# A nanobody against the BRCT domain of a DNA ligase

The target is the BRCT domain of DNA ligase from Halorhodospira halophila.

Target sequence: ESVSSLAGRAFVVTGTLETMTRDEAKAAIEACGGRVTGSVSRKTDYLVAGADAGSKLNKARELGVEVVNESGLRELLAGAGA

Starting nanobody: QVQLQESGGGLVQAGGSLRLSCAASGTISSIFFMGWYRQAPGKEREFVATISSGGRTYYADSVKGRFTISRDNAKNTVYLQMNSLKPEDTAVYYCAVLLGRYRLSLYWGQGTQVTVSS

Computed backbone of the complex, before any changes:
């Protein structure tokens, strides 16, 4: 079975992804136990930034939230057994 | 093309139970997950429950302990057993299927109304 899940992890998805829509990314994260919110806060574990990420990327940097790109998201999903 | 056929919605008193079903048909290759979402009037569609191809389940905090998702792999059918229903569970419930490994495709059912009266 999966060696790790995304349970208890909060994500924000912004920008344009290559192989999935933002709705599809949200669904994949939720299927692995993660939560997806609409705004970045100090409680956000990951900002998934696609192309042309806007003010949410700036906010994540300000708050010290970890930023990953689509490849990074895929690594997280793979680790959760996706 | 994938078709999703939902059933089981309706009107129920608070504290009651309903069981939703969703059958997926058509060209079905790799299923990442099957799941349920809901949308109450004036609100965004929200995650309810998901079950992966391997049977792993996850639930929204608001339904955990009350709702149970399950699937019949032979029929490509997912179920949502909803117990201890509350008026705030009132919503249109949507079946969702995410297919694919690399390029993902998300399909939605047409939705089924669940109304919980006090």
């Amino acid at each position: 079975e999966s060696v790790s899940s995304l349970a208890g992890r909060a994500f924000v998805v912004t920008g344009t992804l290559e192989t999935m829509t933002r709705d599809e990314a949200k669904a994949a994260i939720e299927a692995c136990g993660g939560r997806v919110t609409g705004s970045v806060s100090r409680k956000t574990d990951y900002l998934v930034a696609g192309a042309d990420a806007g003010s949410k990327l700036n906010k994540a940097r300000e708050l010290g939230v970890e930023v990953v790109n689509e490849s990074g998201l895929r690594e997280l999903l793979a680790g959760a057994g996706a | 093309q994938v078709q999703l056929q939902e059933s089981g919605g309706g009107l129920v008193q608070a504290g009651g139970s309903l069981r939703l079903s969703c059958a997926a048909s058509g060209t079905i290759s790799s299923i990442f997950f099957m799941g349920w979402y809901r949308q109450a009037p004036g609100k965004e569609r929200e995650f309810v429950a998901t079950i992966s191809s391997g049977g792993r389940t996850y639930y929204a905090d608001s339904v955990k302990g009350r709702f149970t998702i399950s699937r019949d792999n032979a029929k490509n059918t997912v179920y949502l057993q909803m117990n201890s229903l509350k008026p705030e569970d009132t919503a249109v419930y949507y079946c969702a299927v995410l297919l694919g490994r690399y390029r993902l495709s998300l399909y939605w059912g047409q939705g089924t109304q669940v109304t919980v009266s006090s």

The site centers on a target helix carrying Asp23, Glu24, Ala27, Ala28, Glu30, Ala31 and Cys32. Around it lie Met20, a turn at Gly33 and Gly34, and the stretch from Arg74 to the final residue, Ala82. The binder meets this surface with its framework and its three variable loops, CDR1 to CDR3. Numbering is sequential along each chain and follows no antibody scheme.

All structures and binding effects here come from computer prediction, not from laboratory measurement. Each step mutates the running best and is compared with it, and only improvements are carried forward.

## The helix face and its borders

Step 1. What does F32L+Y58W+L106F do? Binder Phe32 rests on target Ala28, Cys32 and Ala82, while binder Tyr58 covers target Ser5 and Ala31 to Gly33. Binder Leu106 touches target Glu24 and Ala27, and its backbone hydrogen-bonds to Glu24.

Result: The trio is predicted to destabilize the complex. The binder shifts, bringing its Leu32 to target Ala78, Trp58 to target Ala7 and Gly33, and Phe106 to target Ala27 and Ala28. The hydrogen bond from binder Tyr37 to target Glu30 is lost. The larger side chains may disturb the fit, but no one mutation can be blamed.

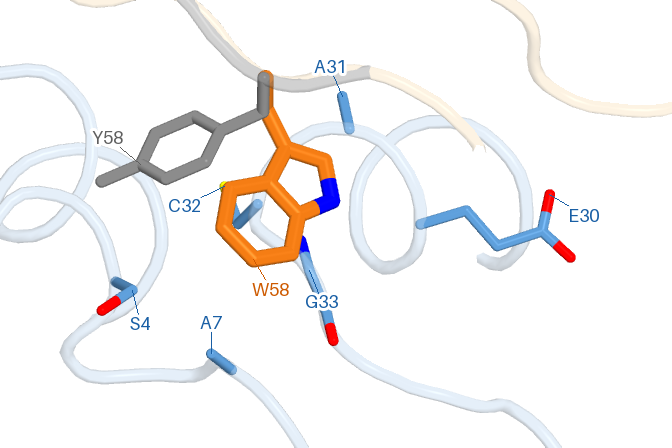
Y58W near target Ala7 and Glu30 to Gly33, with the old binder laid onto the new pose, the old side chain gray, the new one orange and target residues blue. Dashes in these pictures mark polar contacts in a single prediction; the text goes by what most predictions agree on, which may be fewer bonds.

Step 2. Binder Ser105 only grazes target Glu24. Does the methyl group added by S105T matter?

Result: Predicted stability is about the same, so the starting design stays. Threonine also just grazes target Glu24, suggesting that this position contributes little.

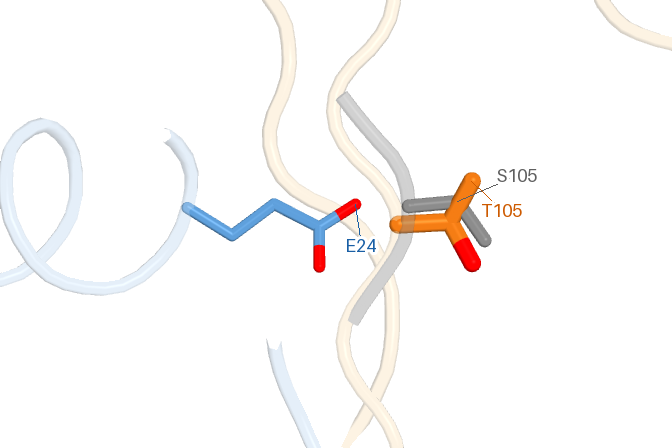
S105T beside target Glu24.

Step 3. Binder Phe33 lies against target Ala27 and Ala31. What happens with F33M?

Result: This mutation is predicted to stabilize the complex and gives a new running best. Binder Met33 touches the same alanines, and binder Tyr102 now leans on target Arg74. A flexible chain may settle against the helix more easily than a rigid ring.

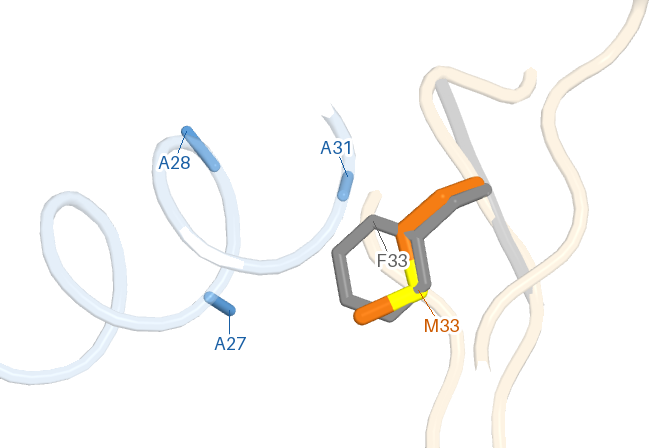
F33M facing target Ala27, Ala28 and Ala31.

Step 4. How does M33S+R56L+Y58N fare? Binder Met33 sits on target Ala27 and Ala31, binder Arg56 now only skims target Ala80, and binder Tyr58 still covers target Ser5 and Ala31 to Gly33.

Result: The prediction is a more stable complex, and the running best takes all three mutations. Binder Ser33 hardly reaches the alanines, Leu56 meets target Cys32, and Asn58 hydrogen-bonds to the backbone of target Glu30 and Gly34 while resting on Gly33. These new CDR2 contacts may outweigh the hydrogen bonds that CDR3 loses to target Thr19 and Arg74, though the credit cannot be divided.

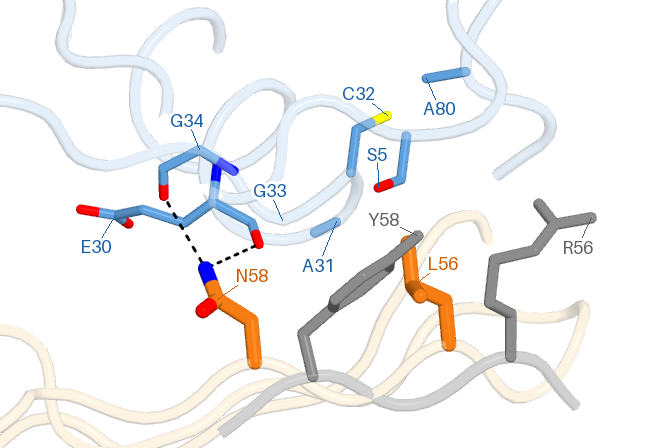
Y58N and R56L near target Ser5, Glu30 to Gly34, and Ala80.

## The two ends of the helix

Step 5. Binder Leu106 lies against target Asp23 and Glu24, with a backbone hydrogen bond to Glu24. How does the polar replacement L106N compare?

Result: It is predicted to destabilize the complex severely, and the binder can no longer be placed reliably. Even acidic residues have nonpolar carbons, and leucine probably covers these better than asparagine does.

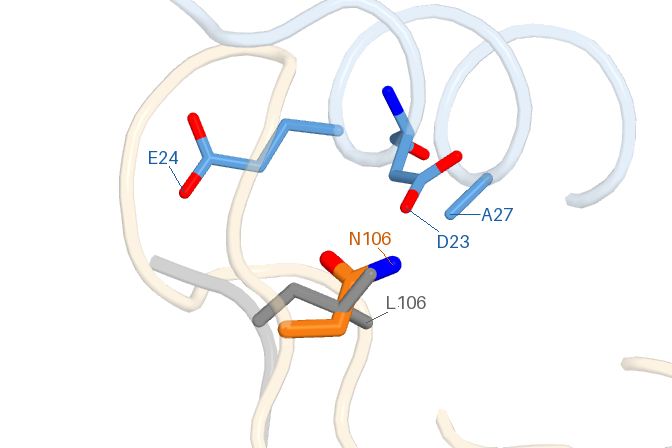
L106N, laid onto the earlier pose, beside target Asp23, Glu24 and Ala27.

Step 6. Binder Asn58 hydrogen-bonds to the backbone of target Glu30 and Gly34. What follows from N58D, which keeps the shape and adds a charge?

Result: A large destabilization is predicted, with no dependable binding arrangement. Aspartate cannot donate hydrogen bonds to backbone carbonyls as an amide can, and target Glu30 may also repel it.

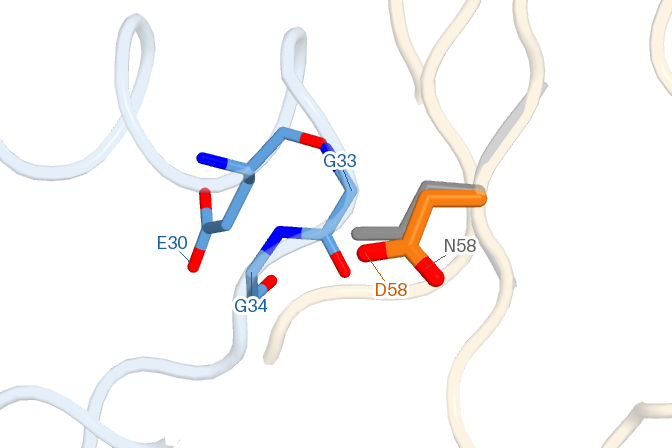
N58D, laid onto the earlier pose, near target Glu30, Gly33 and Gly34.

Step 7. What about F32E+L98G+Y102F? Binder Phe32 contacts target Ala28, Ala31, Cys32 and Ala82, and binder Leu98 contacts target Glu24, Ala27 and Ala28. Binder Tyr102 leans on target Arg74 and hydrogen-bonds to it through the backbone.

Result: Together they are predicted to destabilize the complex greatly, leaving its geometry uncertain. Putting a charge on a nonpolar patch and removing leucine's side chain are both plausible causes.

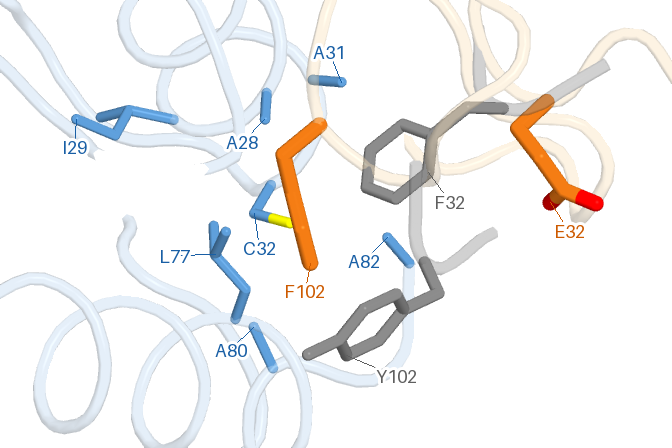
Y102F and F32E, laid onto the earlier pose, near target Ala28, Ala31, Cys32, Leu77 and Ala82.

## The helix, the chain end and the glycine turn

Step 8. Binder Phe32 still contacts target Ala28, Ala31, Cys32 and Ala82. Binder Gly54 just brushes target Ala82, as binder Leu104 does target Glu24 and Ala28. What comes of F32Y+G54L+L104F?

Result: The combination is predicted to stabilize the complex and becomes the running best. Binder Tyr32 keeps the alanine contacts, Leu54 rests on target Ala82, and Phe104 spans target Met20, Glu24 and Ala28. Binder Arg101 gains a hydrogen bond to the backbone of target Ala82, while binder Leu106 loses its bond to target Glu24. The larger side chains probably fill loose space, although their separate shares are unknown.

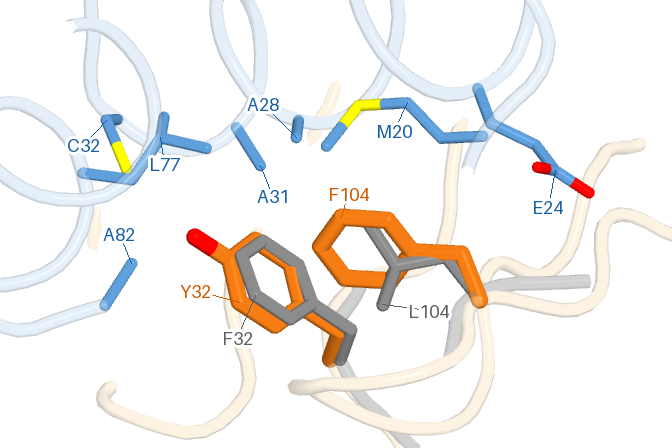
F32Y and L104F near target Met20, Glu24, Ala28, Ala31 and Ala82.

Step 9. Binder Asn58 rests on target Gly33 and bonds to the backbone of target Glu30 and Gly34. What is the effect of N58S?

Result: Serine is predicted to destabilize the complex. It hydrogen-bonds to the backbone of target Gly33 instead, and binder Thr50 loses touch with target Glu30. It seems too short to bridge the turn as asparagine does.

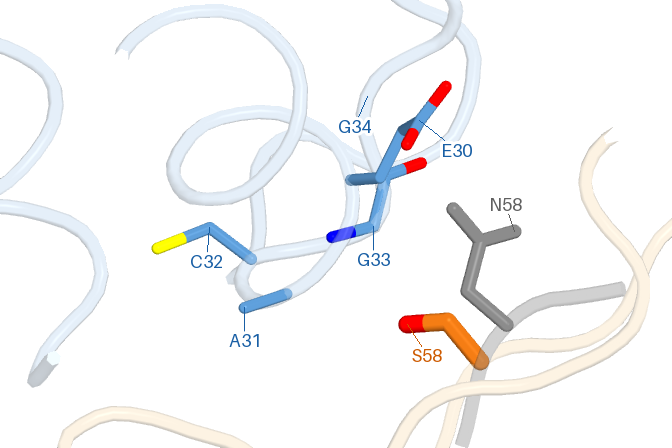
N58S beside target Glu30 to Gly34.

Step 10. Where does S33E+R101I+L106S lead? Binder Ser33 lightly touches target Ala27 and Ala31, and binder Leu106 covers target Asp23 and Glu24. Binder Arg101 hydrogen-bonds to the backbone of target Ala82 and, through its own backbone, to target Arg74.

Result: The complex is predicted to be far less stable, and no trustworthy placement emerges. A polar residue at binder position 106 echoes step 5, but the added acid or the missing arginine could also contribute.

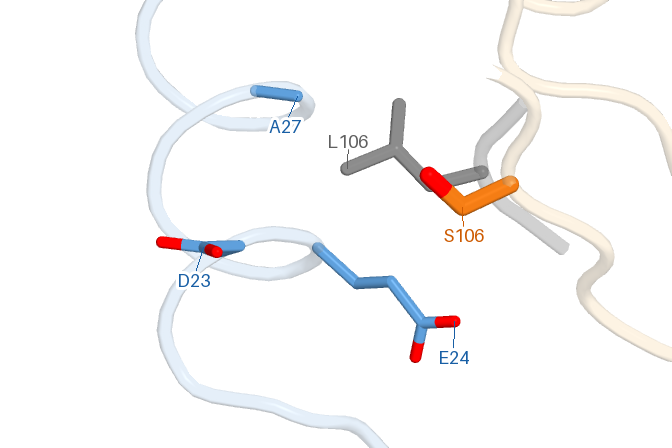
L106S, laid onto the earlier pose, near target Asp23, Glu24 and Ala27.

## CDR3 and the surface around target Glu24

Step 11. Binder Phe104 spans target Met20, Glu24 and Ala28. What happens when F104A trims it to a methyl group?

Result: The predicted destabilization is large. Binder Ala104 only grazes target Glu24, and binder Tyr32, Leu98 and Arg101 each lose contact with part of the site. New contacts from binder Tyr102 and Leu106 do not compensate. The ring appears both to cover the target and to steady its neighbors.

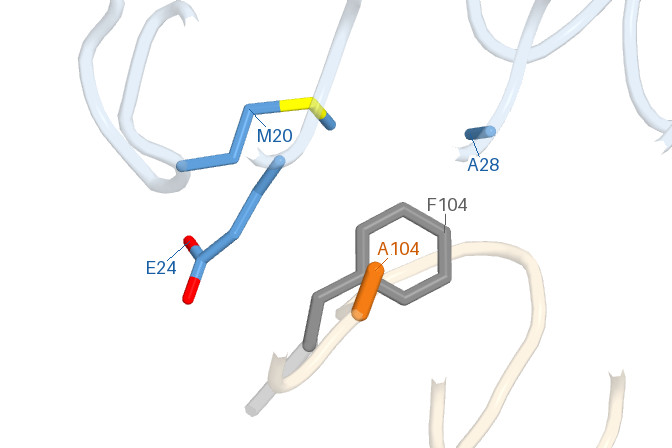
F104A facing target Met20, Glu24 and Ala28.

Step 12. How does the complex respond to N58T+R101W+L106W? Binder Asn58 bridges the target's glycine turn, binder Arg101 bonds to target Arg74 and Ala82, and binder Leu106 covers target Asp23 and Glu24.

Result: These mutations are predicted to destabilize it sharply, and the binder's position is unresolved. Threonine may share serine's short reach, and the tryptophans may crowd the site.

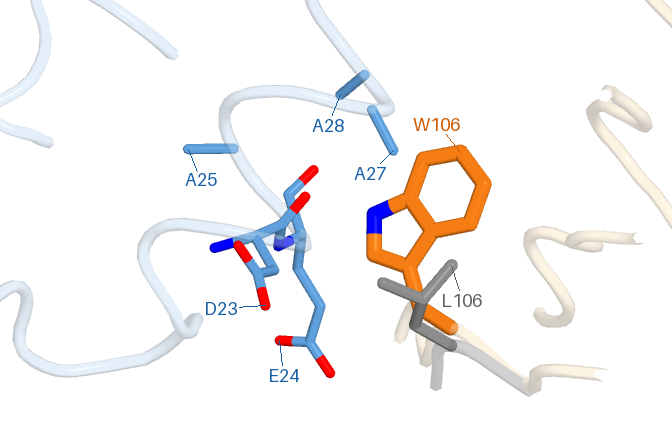
L106W, laid onto the earlier pose, near target Asp23, Glu24, Ala27 and Ala28.

Step 13. Binder Asn58 sits at the target's glycine turn, Leu98 on target Glu24, Ala27 and Ala28, and Phe104 on target Met20, Glu24 and Ala28. What does N58Y+L98H+F104V bring?

Result: A strongly destabilized complex is predicted, without a credible arrangement. Valine may leave a gap as alanine does, but the lost amide and the more polar histidine are suspects too.

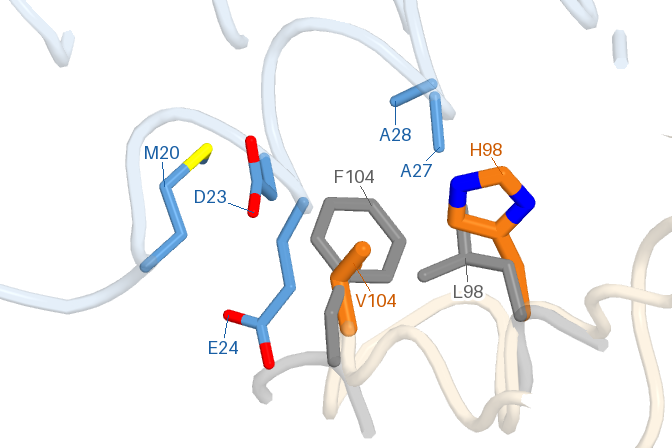
F104V and L98H, laid onto the earlier pose, near target Met20, Glu24, Ala27 and Ala28.

Step 14. What should we expect of L98Q+S105T+L106F? Binder Leu98 covers target Glu24, Ala27 and Ala28, Ser105 grazes target Glu24, and Leu106 lies on target Asp23 and Glu24.

Result: The set is predicted to destabilize the complex heavily, with no clear docking position. S105T alone changes little in step 2, so the loss of one or both leucines is the likelier cause.

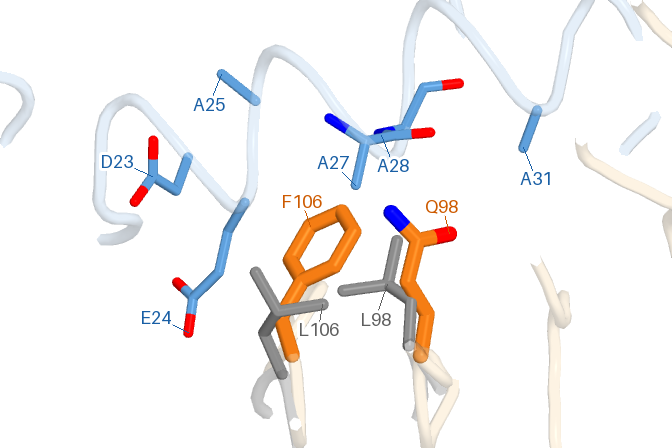
L98Q and L106F, laid onto the earlier pose, near target Asp23, Glu24, Ala27 and Ala28.

Step 15. Binder Phe104 rests on target Met20, Glu24 and Ala28. How does an amide do there, in F104N?

Result: Predicted stability falls steeply, and the binder's placement is unreliable. Alongside F104A, this suggests that the patch needs a sizable nonpolar side chain.

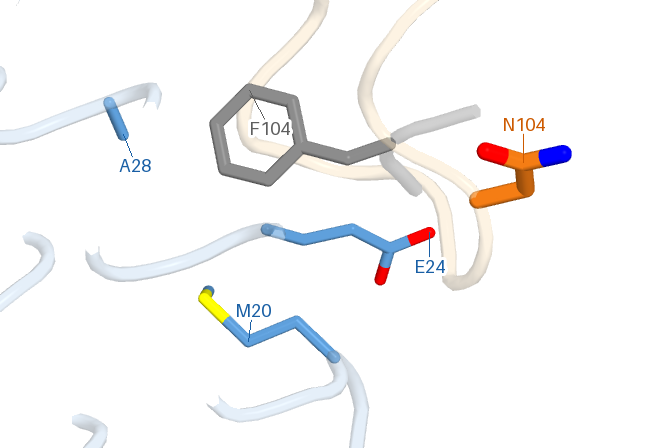
F104N near target Met20, Glu24 and Ala28.

Step 16. Binder Leu98 lies across target Glu24, Ala27 and Ala28. What does L98E do?

Result: Glutamate is predicted to destabilize the complex greatly, and no convincing arrangement is found. It would probably bury a charge against the alanines, close to the like charge of target Glu24.

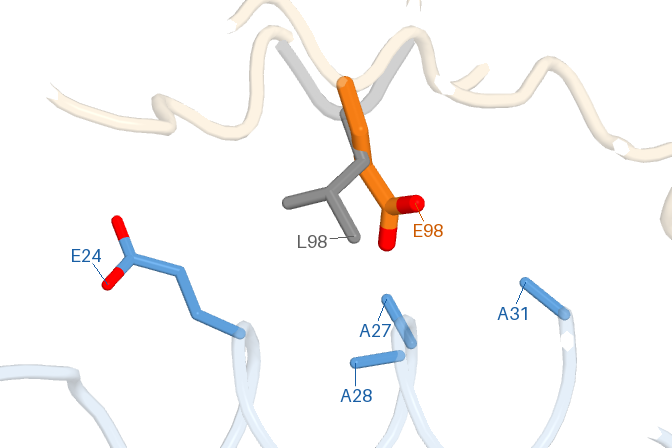
L98E, laid onto the earlier pose, near target Glu24, Ala27, Ala28 and Ala31.

## The whole interface

The best design overall comes from step 8 and differs from the start by F32Y+F33S+G54L+R56L+Y58N+L104F. It is predicted to form a far more stable complex than the starting nanobody, and its interface is modelled with confidence.

Final sequence: QVQLQESGGGLVQAGGSLRLSCAASGTISSIYSMGWYRQAPGKEREFVATISSLGLTNYADSVKGRFTISRDNAKNTVYLQMNSLKPEDTAVYYCAVLLGRYRFSLYWGQGTQVTVSS

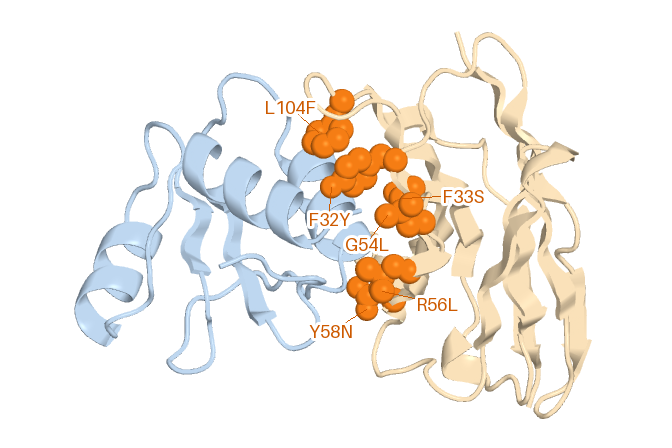
The whole final complex, with the target pale blue, the binder pale orange and side chains that differ from the start as orange spheres.

## What this target wants

The predictions favor nonpolar cover along the target helix, even beside its acids. That means leucine at binder positions 98 and 106, and a large hydrophobic side chain such as phenylalanine at 104, reaching target Met20. At the glycine turn they favor asparagine at binder position 58, whose amide can bridge the target's backbone. Single mutations support each of these choices.

The favored design also has binder Tyr32 on the target's alanines, Leu54 on target Ala82, Leu56 on target Cys32 and a small residue at binder position 33, though these are tested only in groups. Binder Tyr37, Phe47 and Thr50 surround target Glu30, while binder Arg101 and Tyr102 hold target Arg74 through their backbones.

The predictions argue against acids at binder positions 58 and 98, shortening 58 to serine, small or polar residues at 104, and a polar residue at 106. Aromatic rings at 106 also look unpromising, but appear only alongside other mutations.